# Designing an antibody against a bacterial Trm112 family protein

Let's begin with the surface that our antibody covers. On the target, a bacterial Trm112 family protein, it consists of a short helix near the N-terminus, the loop that follows, the start of a strand, and nearby loop residues from later in the chain. Hydrophobic and charged side chains lie side by side here.

The target sequence is: MPTVAPDLVEILICPETKQPVRLMNAAELSRLNERIRGGALRNRGGGEVKQELAEALVREDGRVAYPVDDGIPVMLVEESIELG

The starting antibody Fv is: VH: EVQLVQSGAEVKKPGASVKVSCKASGYTFNDYFTHWVRQAPGQGLEWIGGIFPKFGLKKYRQKFQGRVTMTADTSTSTVYMELSSLRSEDTAVYYCAREYDDPYSVLDRSYLDVWGQGTLVTVSS VL: DVQVTQSPSSLSASVGDRVTITCRSSQSFSSDLGSLLLSWYLHKPGKAPQLLIYEASNRASGVPDRFSGSGSGTDFTLTISSLQPEDFATYYCMQSSRLLYTFGQGTKVEIK

The two are predicted to dock like this:
Amino acid sequence: MPTVAPDLVEILICPETKQPVRLMNAAELSRLNERIRGGALRNRGGGEVKQELAEALVREDGRVAYPVDDGIPVMLVEESIELG
Amino acid sequence: EVQLVQSGAEVKKPGASVKVSCKASGYTFNDYFTHWVRQAPGQGLEWIGGIFPKFGLKKYRQKFQGRVTMTADTSTSTVYMELSSLRSEDTAVYYCAREYDDPYSVLDRSYLDVWGQGTLVTVSS
Amino acid sequence: DVQVTQSPSSLSASVGDRVTITCRSSQSFSSDLGSLLLSWYLHKPGKAPQLLIYEASNRASGVPDRFSGSGSGTDFTLTISSLQPEDFATYYCMQSSRLLYTFGQGTKVEIK
Repeated sequence: MPTVAPDLVEILICPETKQPVRLMNAAELSRLNERIRGGALRNRGGGEVKQELAEALVREDGRVAYPVDDGIPVMLVEESIELG
Repeated sequence: EVQLVQSGAEVKKPGASVKVSCKASGYTFNDYFTHWVRQAPGQGLEWIGGIFPKFGLKKYRQKFQGRVTMTADTSTSTVYMELSSLRSEDTAVYYCAREYDDPYSVLDRSYLDVWGQGTLVTVSS
Repeated sequence: DVQVTQSPSSLSASVGDRVTITCRSSQSFSSDLGSLLLSWYLHKPGKAPQLLIYEASNRASGVPDRFSGSGSGTDFTLTISSLQPEDFATYYCMQSSRLLYTFGQGTKVEIK
């Protein structure tokens, strides 16, 4: 399975706040996927999040996650997920 | 046109604090990181930290954590750097500088494209 | 923390000489992505630092053609093809990483 390049993650920033991002760890990802499995999760653009994520990036402040799709970060605010 | 103008020179005693201002003009200051860099006599340039006023984001070099506070006043487009518990080795010229911003980039493309004129802070007993 | 080392620390040169300054970073990238994080500055006593080169190889506005930057990975070079009297100054490379900025120690270019 493709995974995101670590060197790329080191220079990615949130397009909204300019904060750096990092890979979610396994525990964080598991909790996010529990929410996805629970249904009714919507991204910030209002779209339903139906598929569990193999990878995601979390913003430095811990409030927003960006999905990674087949090793490709989806760095769009409307595709991001609020983490609370 | 795009300018950063800093406050005037300061003379301080050890243990005091200093607050240096950096007023921006010619651009939307709230949308840019502003950084502080100093140069002590006989030394190179040293990054201190930066502030992004729009979101109140601040980042400091570890060495200065606990002694430096950066704030912004959006109504006057001014950034402040306060350095406390001053020592003689804090004698330096302090510069503010604007970080280049590309609003469409998701990659960190950071460099300091506009600089203030510098503020000499002298710490002596 | 990323460490950035310049070479040489100082040099003496004459007007018209070709000058080469190198910058080495402790942080390596597997691609040219590191070049986006590397910039060069000119600094004269009593004046503010001035951006010369951004993203390793792009000249800033108003910077003469005699200045050029190159390199990738951990090794970067600033070249002045024909030194002019106004070029006697101290030169710094800087690398950013995750909102932390690190300057090299500087290279002083003096009149021979």

Every structure and outcome you will see is computed, and none comes from a binding measurement.

Heavy-chain residues carry the prefix H:, light-chain residues carry L:, and target residues have no prefix. Numbering runs sequentially along each chain. We compare each mutant with the reference, the best design so far.

At the outset, CDR-L1 lies over the helix, while CDR-H3 makes backbone hydrogen bonds with I11 and I13 and a salt bridge with K18. CDR-H2 covers E16 through Q19, and CDR-L3 reaches E10, P20 and V21.

1. We start in CDR-H3 with H:V106→M. The valine rests against P15 and M75, and its backbone hydrogen-bonds to that of I13. The substitution is predicted to impair binding. Methionine keeps the backbone bond and M75 but trades P15 for L12. Elsewhere, H:F52 gains T17 and H:D108 gains I13, while L:R98 loses its salt bridge with E10. The longer side chain may shift how the antibody sits, and the valine stays.

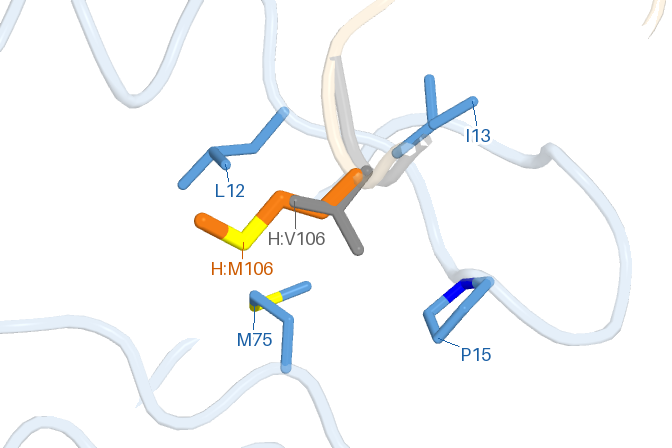
H:V106→M beside L12, I13, P15 and M75, with the old side chain in gray, the new one in orange and target residues in blue. Throughout, dashed lines are the polar contacts of just the one model drawn; the text counts only contacts that most of the models share.

2. L:F29→V changes a CDR-L1 ring that lies against D7 and I11 on the helix. Computed binding goes down sharply. The antibody can no longer be placed reliably on the target, so we have no new contacts to read. Perhaps a short, branched side chain cannot reach the helix or support this CDR's shape.

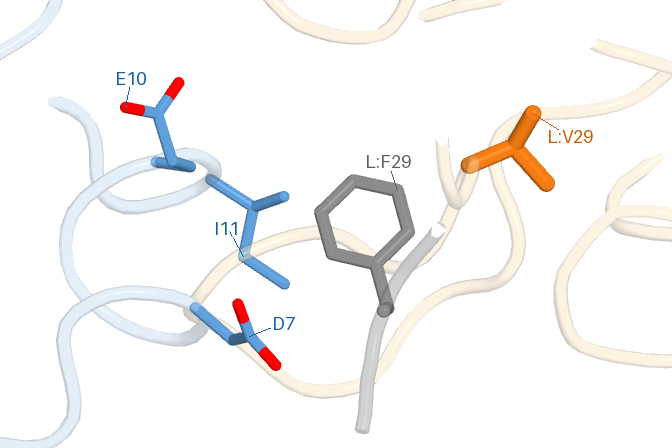
L:F29→V, laid onto the earlier design's pose, with D7, E10 and I11.

3. Back in CDR-H3, H:S105→M replaces a serine that just grazes I13. This mutant is predicted to bind much more weakly. Its position on the target is also uncertain. So faint an original contact hardly explains the loss, though a long hydrophobic side chain might disturb the loop.

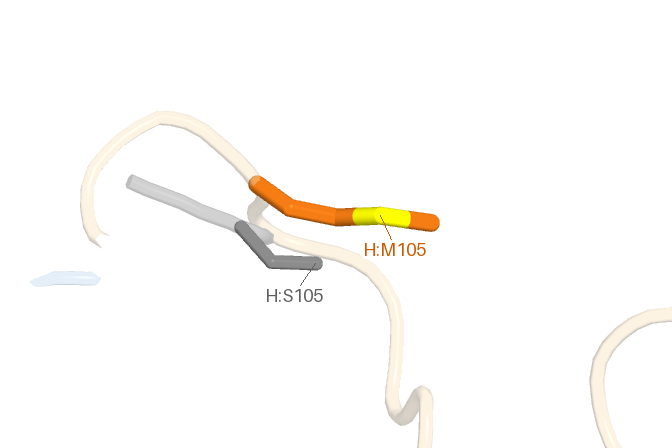
H:S105→M, with no target residue near enough to draw.

4. With L:F29→R, we return to the phenylalanine on D7 and I11. Predicted binding is essentially unchanged. Arginine only brushes D7, E10 and I11, and L:S30 loses its hydrogen bond to D7. Its length, or its charge near these acidic residues, may compensate in a way valine cannot. The starting design remains the reference.

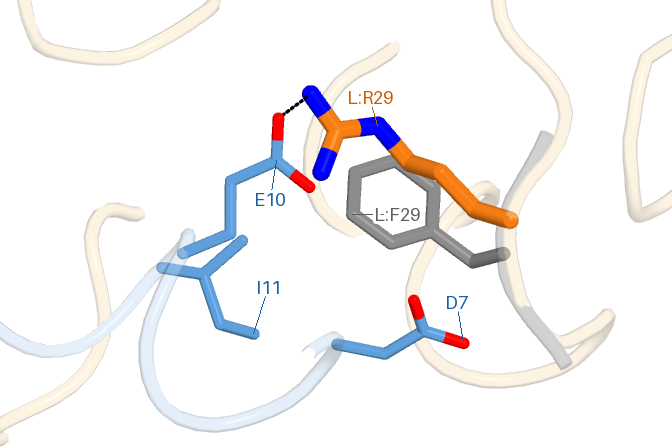
L:F29→R next to D7, E10 and I11.

5. In CDR-H1, H:F33→Y adds a hydroxyl to a ring that makes only glancing contact with K18. The change is expected to enhance affinity. Tyrosine now lies against K18, and H:F52 moves its contact from K18 to T17. H:V106 also picks up L12, and H:D108 picks up I13. The likely benefit is a closer fit along the target loop. This mutant becomes the reference.

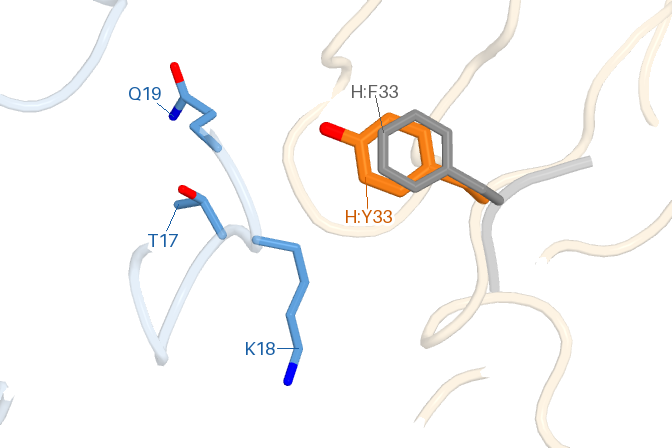
H:F33→Y with T17, K18 and Q19.

6. Next is L:L99→K, at a CDR-L3 leucine that sits against P20. Computed binding goes up. Lysine preserves the P20 contact, and L:F29 settles back against D7. The long side chain can do leucine's packing job while offering a positive charge toward nearby E60. That attraction is only a guess, since no new salt bridge appears. We carry L:K99 forward with H:Y33.

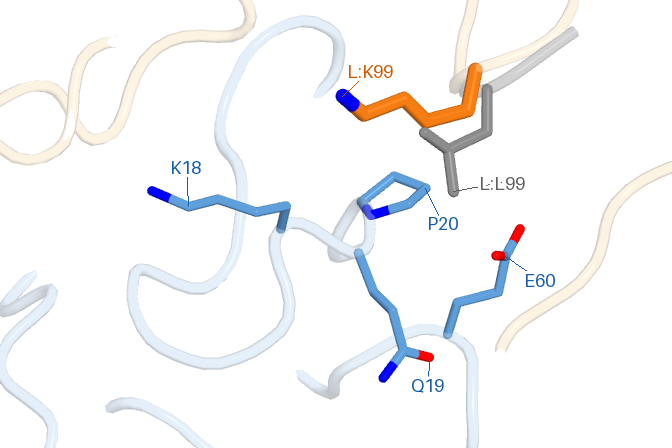
L:L99→K among K18, Q19, P20 and E60.

7. One position earlier, we have L:R98→M. The arginine forms a salt bridge with E10, lies along P20 and hydrogen-bonds to the backbone of V21. The substitution is computed to be unfavorable. Methionine retains only the P20 contact, which suggests that it can imitate arginine's hydrocarbon stem but not its polar tip.

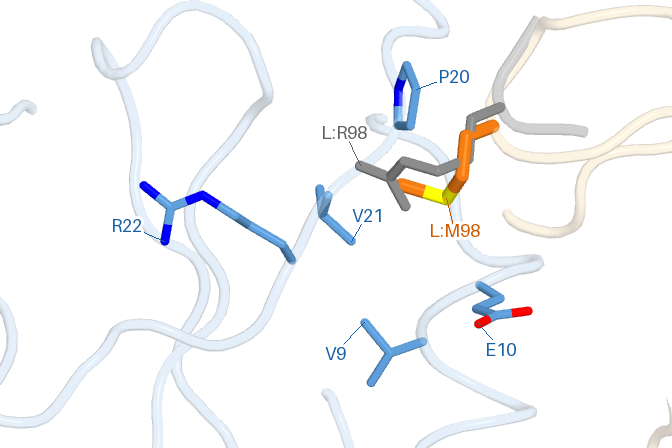
L:R98→M with V9, E10, P20, V21 and R22.

8. This mutant combines H:D102→E and L:L37→Y. The CDR-H3 aspartate skims K18, and the CDR-L1 leucine rests on I11. Together, the substitutions are expected to reduce affinity greatly. H:E102 makes a backbone hydrogen bond to K18, and L:Y37 keeps I11 while bonding to the backbone of E10. However, L:F29 loses D7 and L:L33 loses L8. The bulky tyrosine may push CDR-L1 away from the helix, although we cannot separate the two substitutions. Notice that added hydrogen bonds do not guarantee a gain.

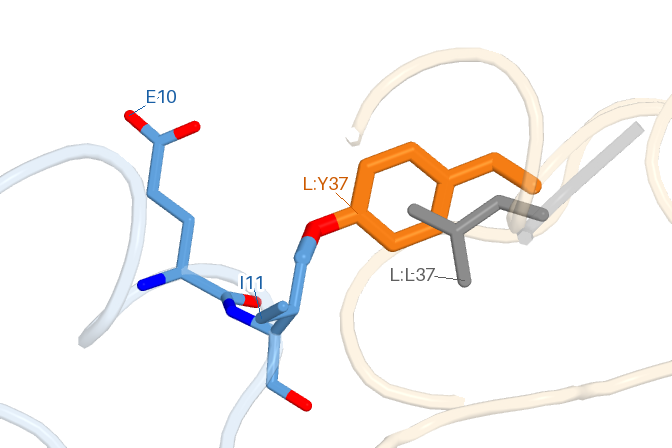
L:L37→Y beside E10 and I11.

9. L:R98→Q puts a neutral amide in place of the arginine that engages E10, P20 and V21. The mutant is predicted to bind more weakly. Like methionine, glutamine holds on to P20 alone. Polarity seems insufficient here without arginine's reach and charge.

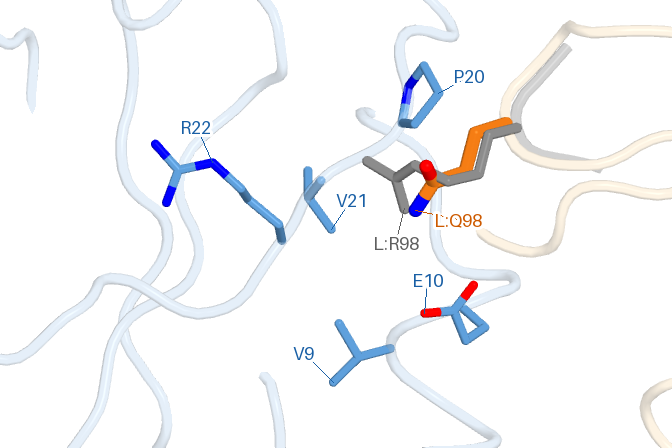
L:R98→Q near E10, P20 and V21.

10. Now consider H:S105→T, at the serine in light contact with I13. The substitution is computed to be about neutral. Threonine grazes K18 instead and forms no substantial contact. A small polar residue appears to be tolerated where methionine is not, and the reference keeps its serine.

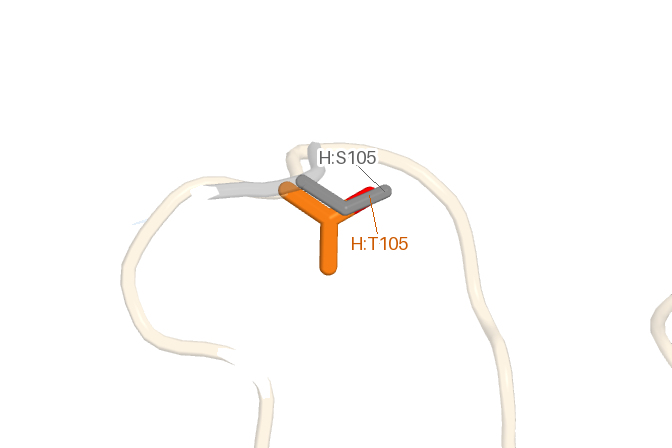
H:S105→T, with no target residue within drawing distance.

11. H:L107→A trims a CDR-H3 leucine that, in the current reference, only lightly touches L8, I11, L12 and I13. Computed binding drops steeply. Alanine still brushes I11 and I13, while L:F29 loses D7. These modest changes do not account for the size of the effect. The leucine may fill space between the target and the antibody loops, bracing its neighbors.

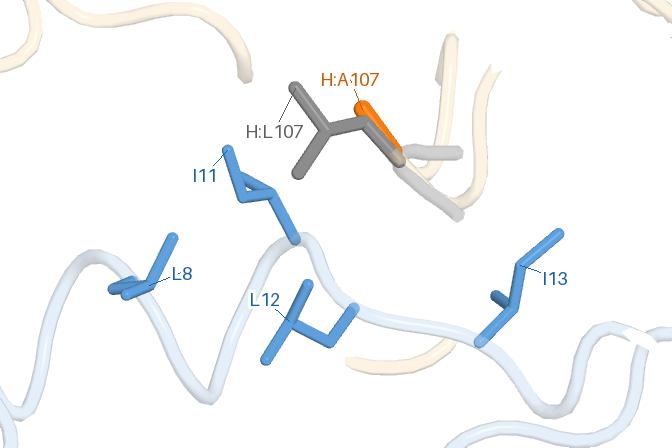
H:L107→A with L8, I11, L12 and I13.

12. Here H:F55→L accompanies L:R98→L. The CDR-H2 phenylalanine covers E16 and T17, and the arginine contacts E10, P20 and V21. The pair is predicted to impair binding. H:L55 keeps only T17, L:L98 keeps only P20, and L:F29 slips off D7. Losing arginine's polar contacts could be explanation enough, so the effect of H:F55→L itself remains open.

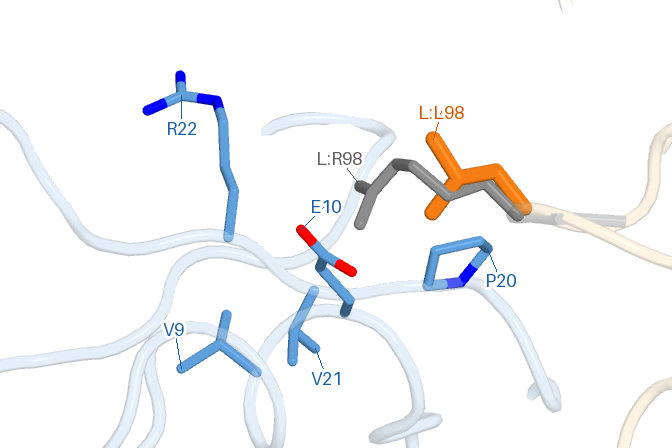
L:R98→L near E10, P20 and V21.

13. Another pair is H:V106→Q with L:R98→I. The valine now touches L12, P15 and M75 and pairs its backbone with I13, while the arginine spans E10, P20 and V21. The combination is computed to be highly unfavorable. No dependable arrangement of the complex emerges. Plausibly, placing an amide on a hydrophobic patch compounds the loss of arginine's bonds, but neither substitution is tested alone.

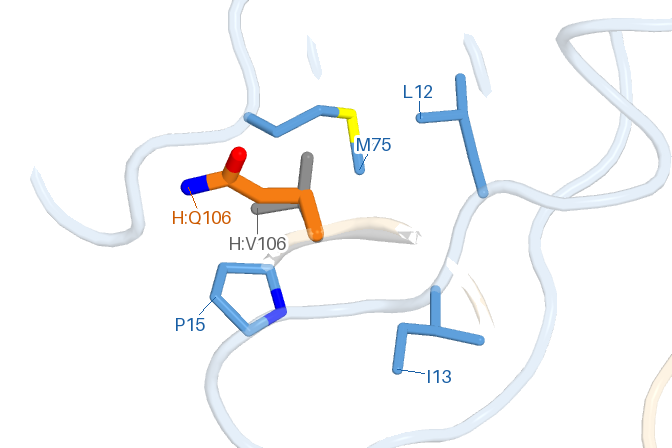
H:V106→Q with L12, I13, P15 and M75.

14. In CDR-H2, H:L57→N replaces a leucine that leans on Q19. Expected affinity stays about level. Asparagine maintains that contact and adds a hydrogen bond to the backbone of T17. The bond may simply repay the cost of taking an amide out of water. The leucine stays in the reference.

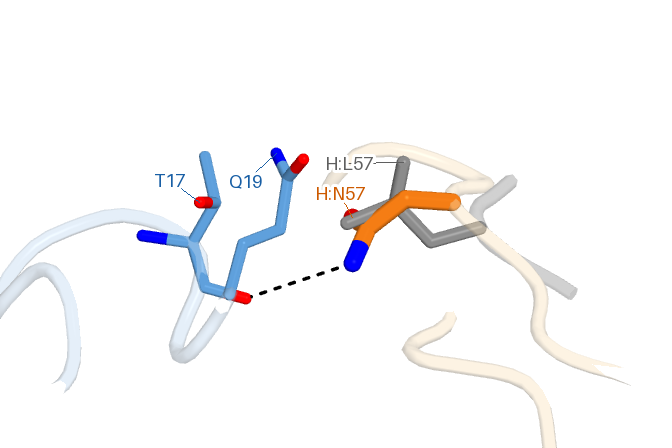
H:L57→N beside T17 and Q19.

15. L:R98→S swaps the arginine on E10, P20 and V21 for a small hydroxyl side chain. This mutant is predicted to bind far more weakly. Serine retains P20 and loses the polar bonds, just as methionine and glutamine do, so the contacts alone do not explain the larger penalty. It probably also leaves empty space that those longer residues fill.

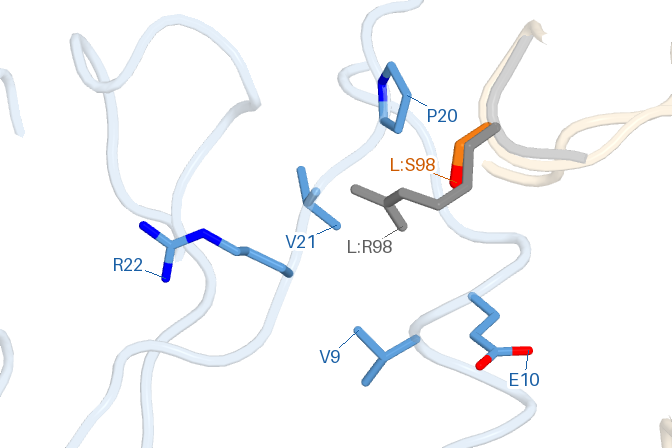
L:R98→S with V9, E10, P20, V21 and R22.

16. H:Y104→G in CDR-H3 comes together with L:G34→A in CDR-L1. Neither original residue has a persistent contact with the target. The pair is predicted to improve binding. H:G104 lightly touches P15 and K18, while L:A34 still makes no lasting contact. Direct contacts explain little here. Glycine might let CDR-H3 settle closer, or alanine might steady CDR-L1, and we cannot credit either alone. Both enter the reference.

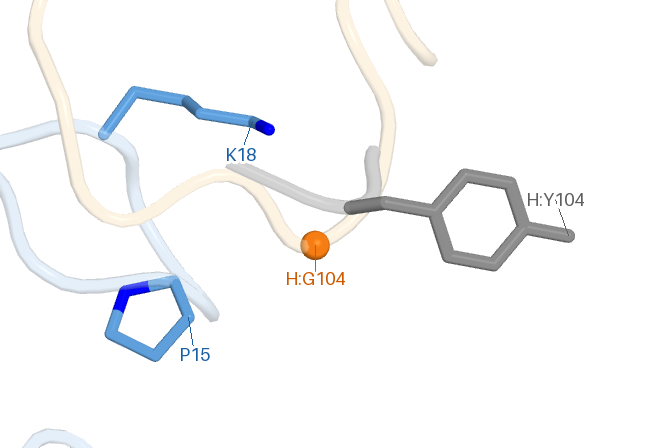
H:Y104→G with P15 and K18.

17. H:S105→N changes a serine that now skims I13, C14, P15 and K18. Computed binding hardly moves. Asparagine makes the same faint contacts. Elsewhere, H:L57 gains T17 and L:K99 gains I13, while H:D108 loses I13 and L:L33 loses L8. These shifts may cancel out, and the serine is retained.

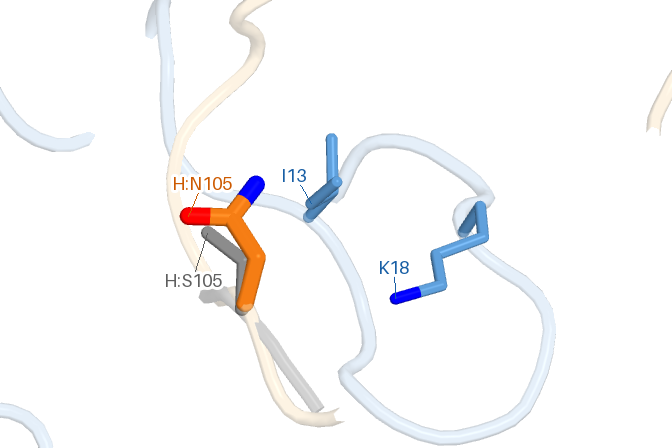
H:S105→N beside I13 and K18.

The best design overall is therefore mutant 16, which carries H:F33→Y, H:Y104→G, L:G34→A and L:L99→K. It is predicted to bind much more tightly than the starting antibody, and its interface is modelled with confidence.

Its sequence is: VH: EVQLVQSGAEVKKPGASVKVSCKASGYTFNDYYTHWVRQAPGQGLEWIGGIFPKFGLKKYRQKFQGRVTMTADTSTSTVYMELSSLRSEDTAVYYCAREYDDPGSVLDRSYLDVWGQGTLVTVSS VL: DVQVTQSPSSLSASVGDRVTITCRSSQSFSSDLASLLLSWYLHKPGKAPQLLIYEASNRASGVPDRFSGSGSGTDFTLTISSLQPEDFATYYCMQSSRKLYTFGQGTKVEIK

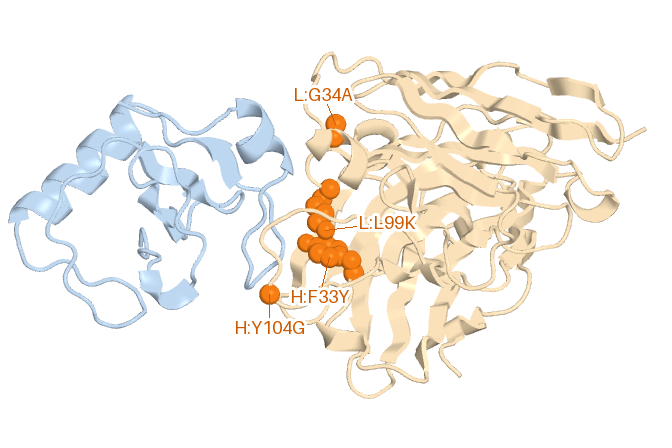
The whole final complex, with the target in pale blue, the antibody in pale orange and the side chains that differ from the start as orange spheres.

So what does this target want from a binder? At the center, the predictions favor backbone pairing surrounded by hydrophobic side chains. H:V106 and H:D108 bond to the backbones of I13 and I11, while H:L107, L:L33 and L:L37 gather around I11. Compact valine is preferred to methionine at H:106, where it meets L12, P15 and M75, and leucine is much preferred to alanine at H:107.

Along the target loop, the favored design places the rings of H:Y33, H:F52 and H:F55 over E16 through K18, with salt bridges from H:D101 to K18 and from H:K59 to E60. In CDR-L3, the predictions favor long, positive side chains. L:K99 ends up against K18, and L:R98 is preferred to every replacement tried. In the final model, that arginine lies against E10 and P20 and bonds to the V21 backbone without a clear salt bridge, so its reach and hydrogen bonding may matter as much as its charge.

Around this core, the predictions favor a small polar residue at H:105, a large one such as phenylalanine or arginine at L:29, and H:G104 together with L:A34. They argue against methionine at H:105, valine at L:29, shortening H:L107 or L:R98, and combining H:E102 with L:Y37. They also suggest caution with residues that scarcely touch the target, since changing those can still shift computed binding a long way.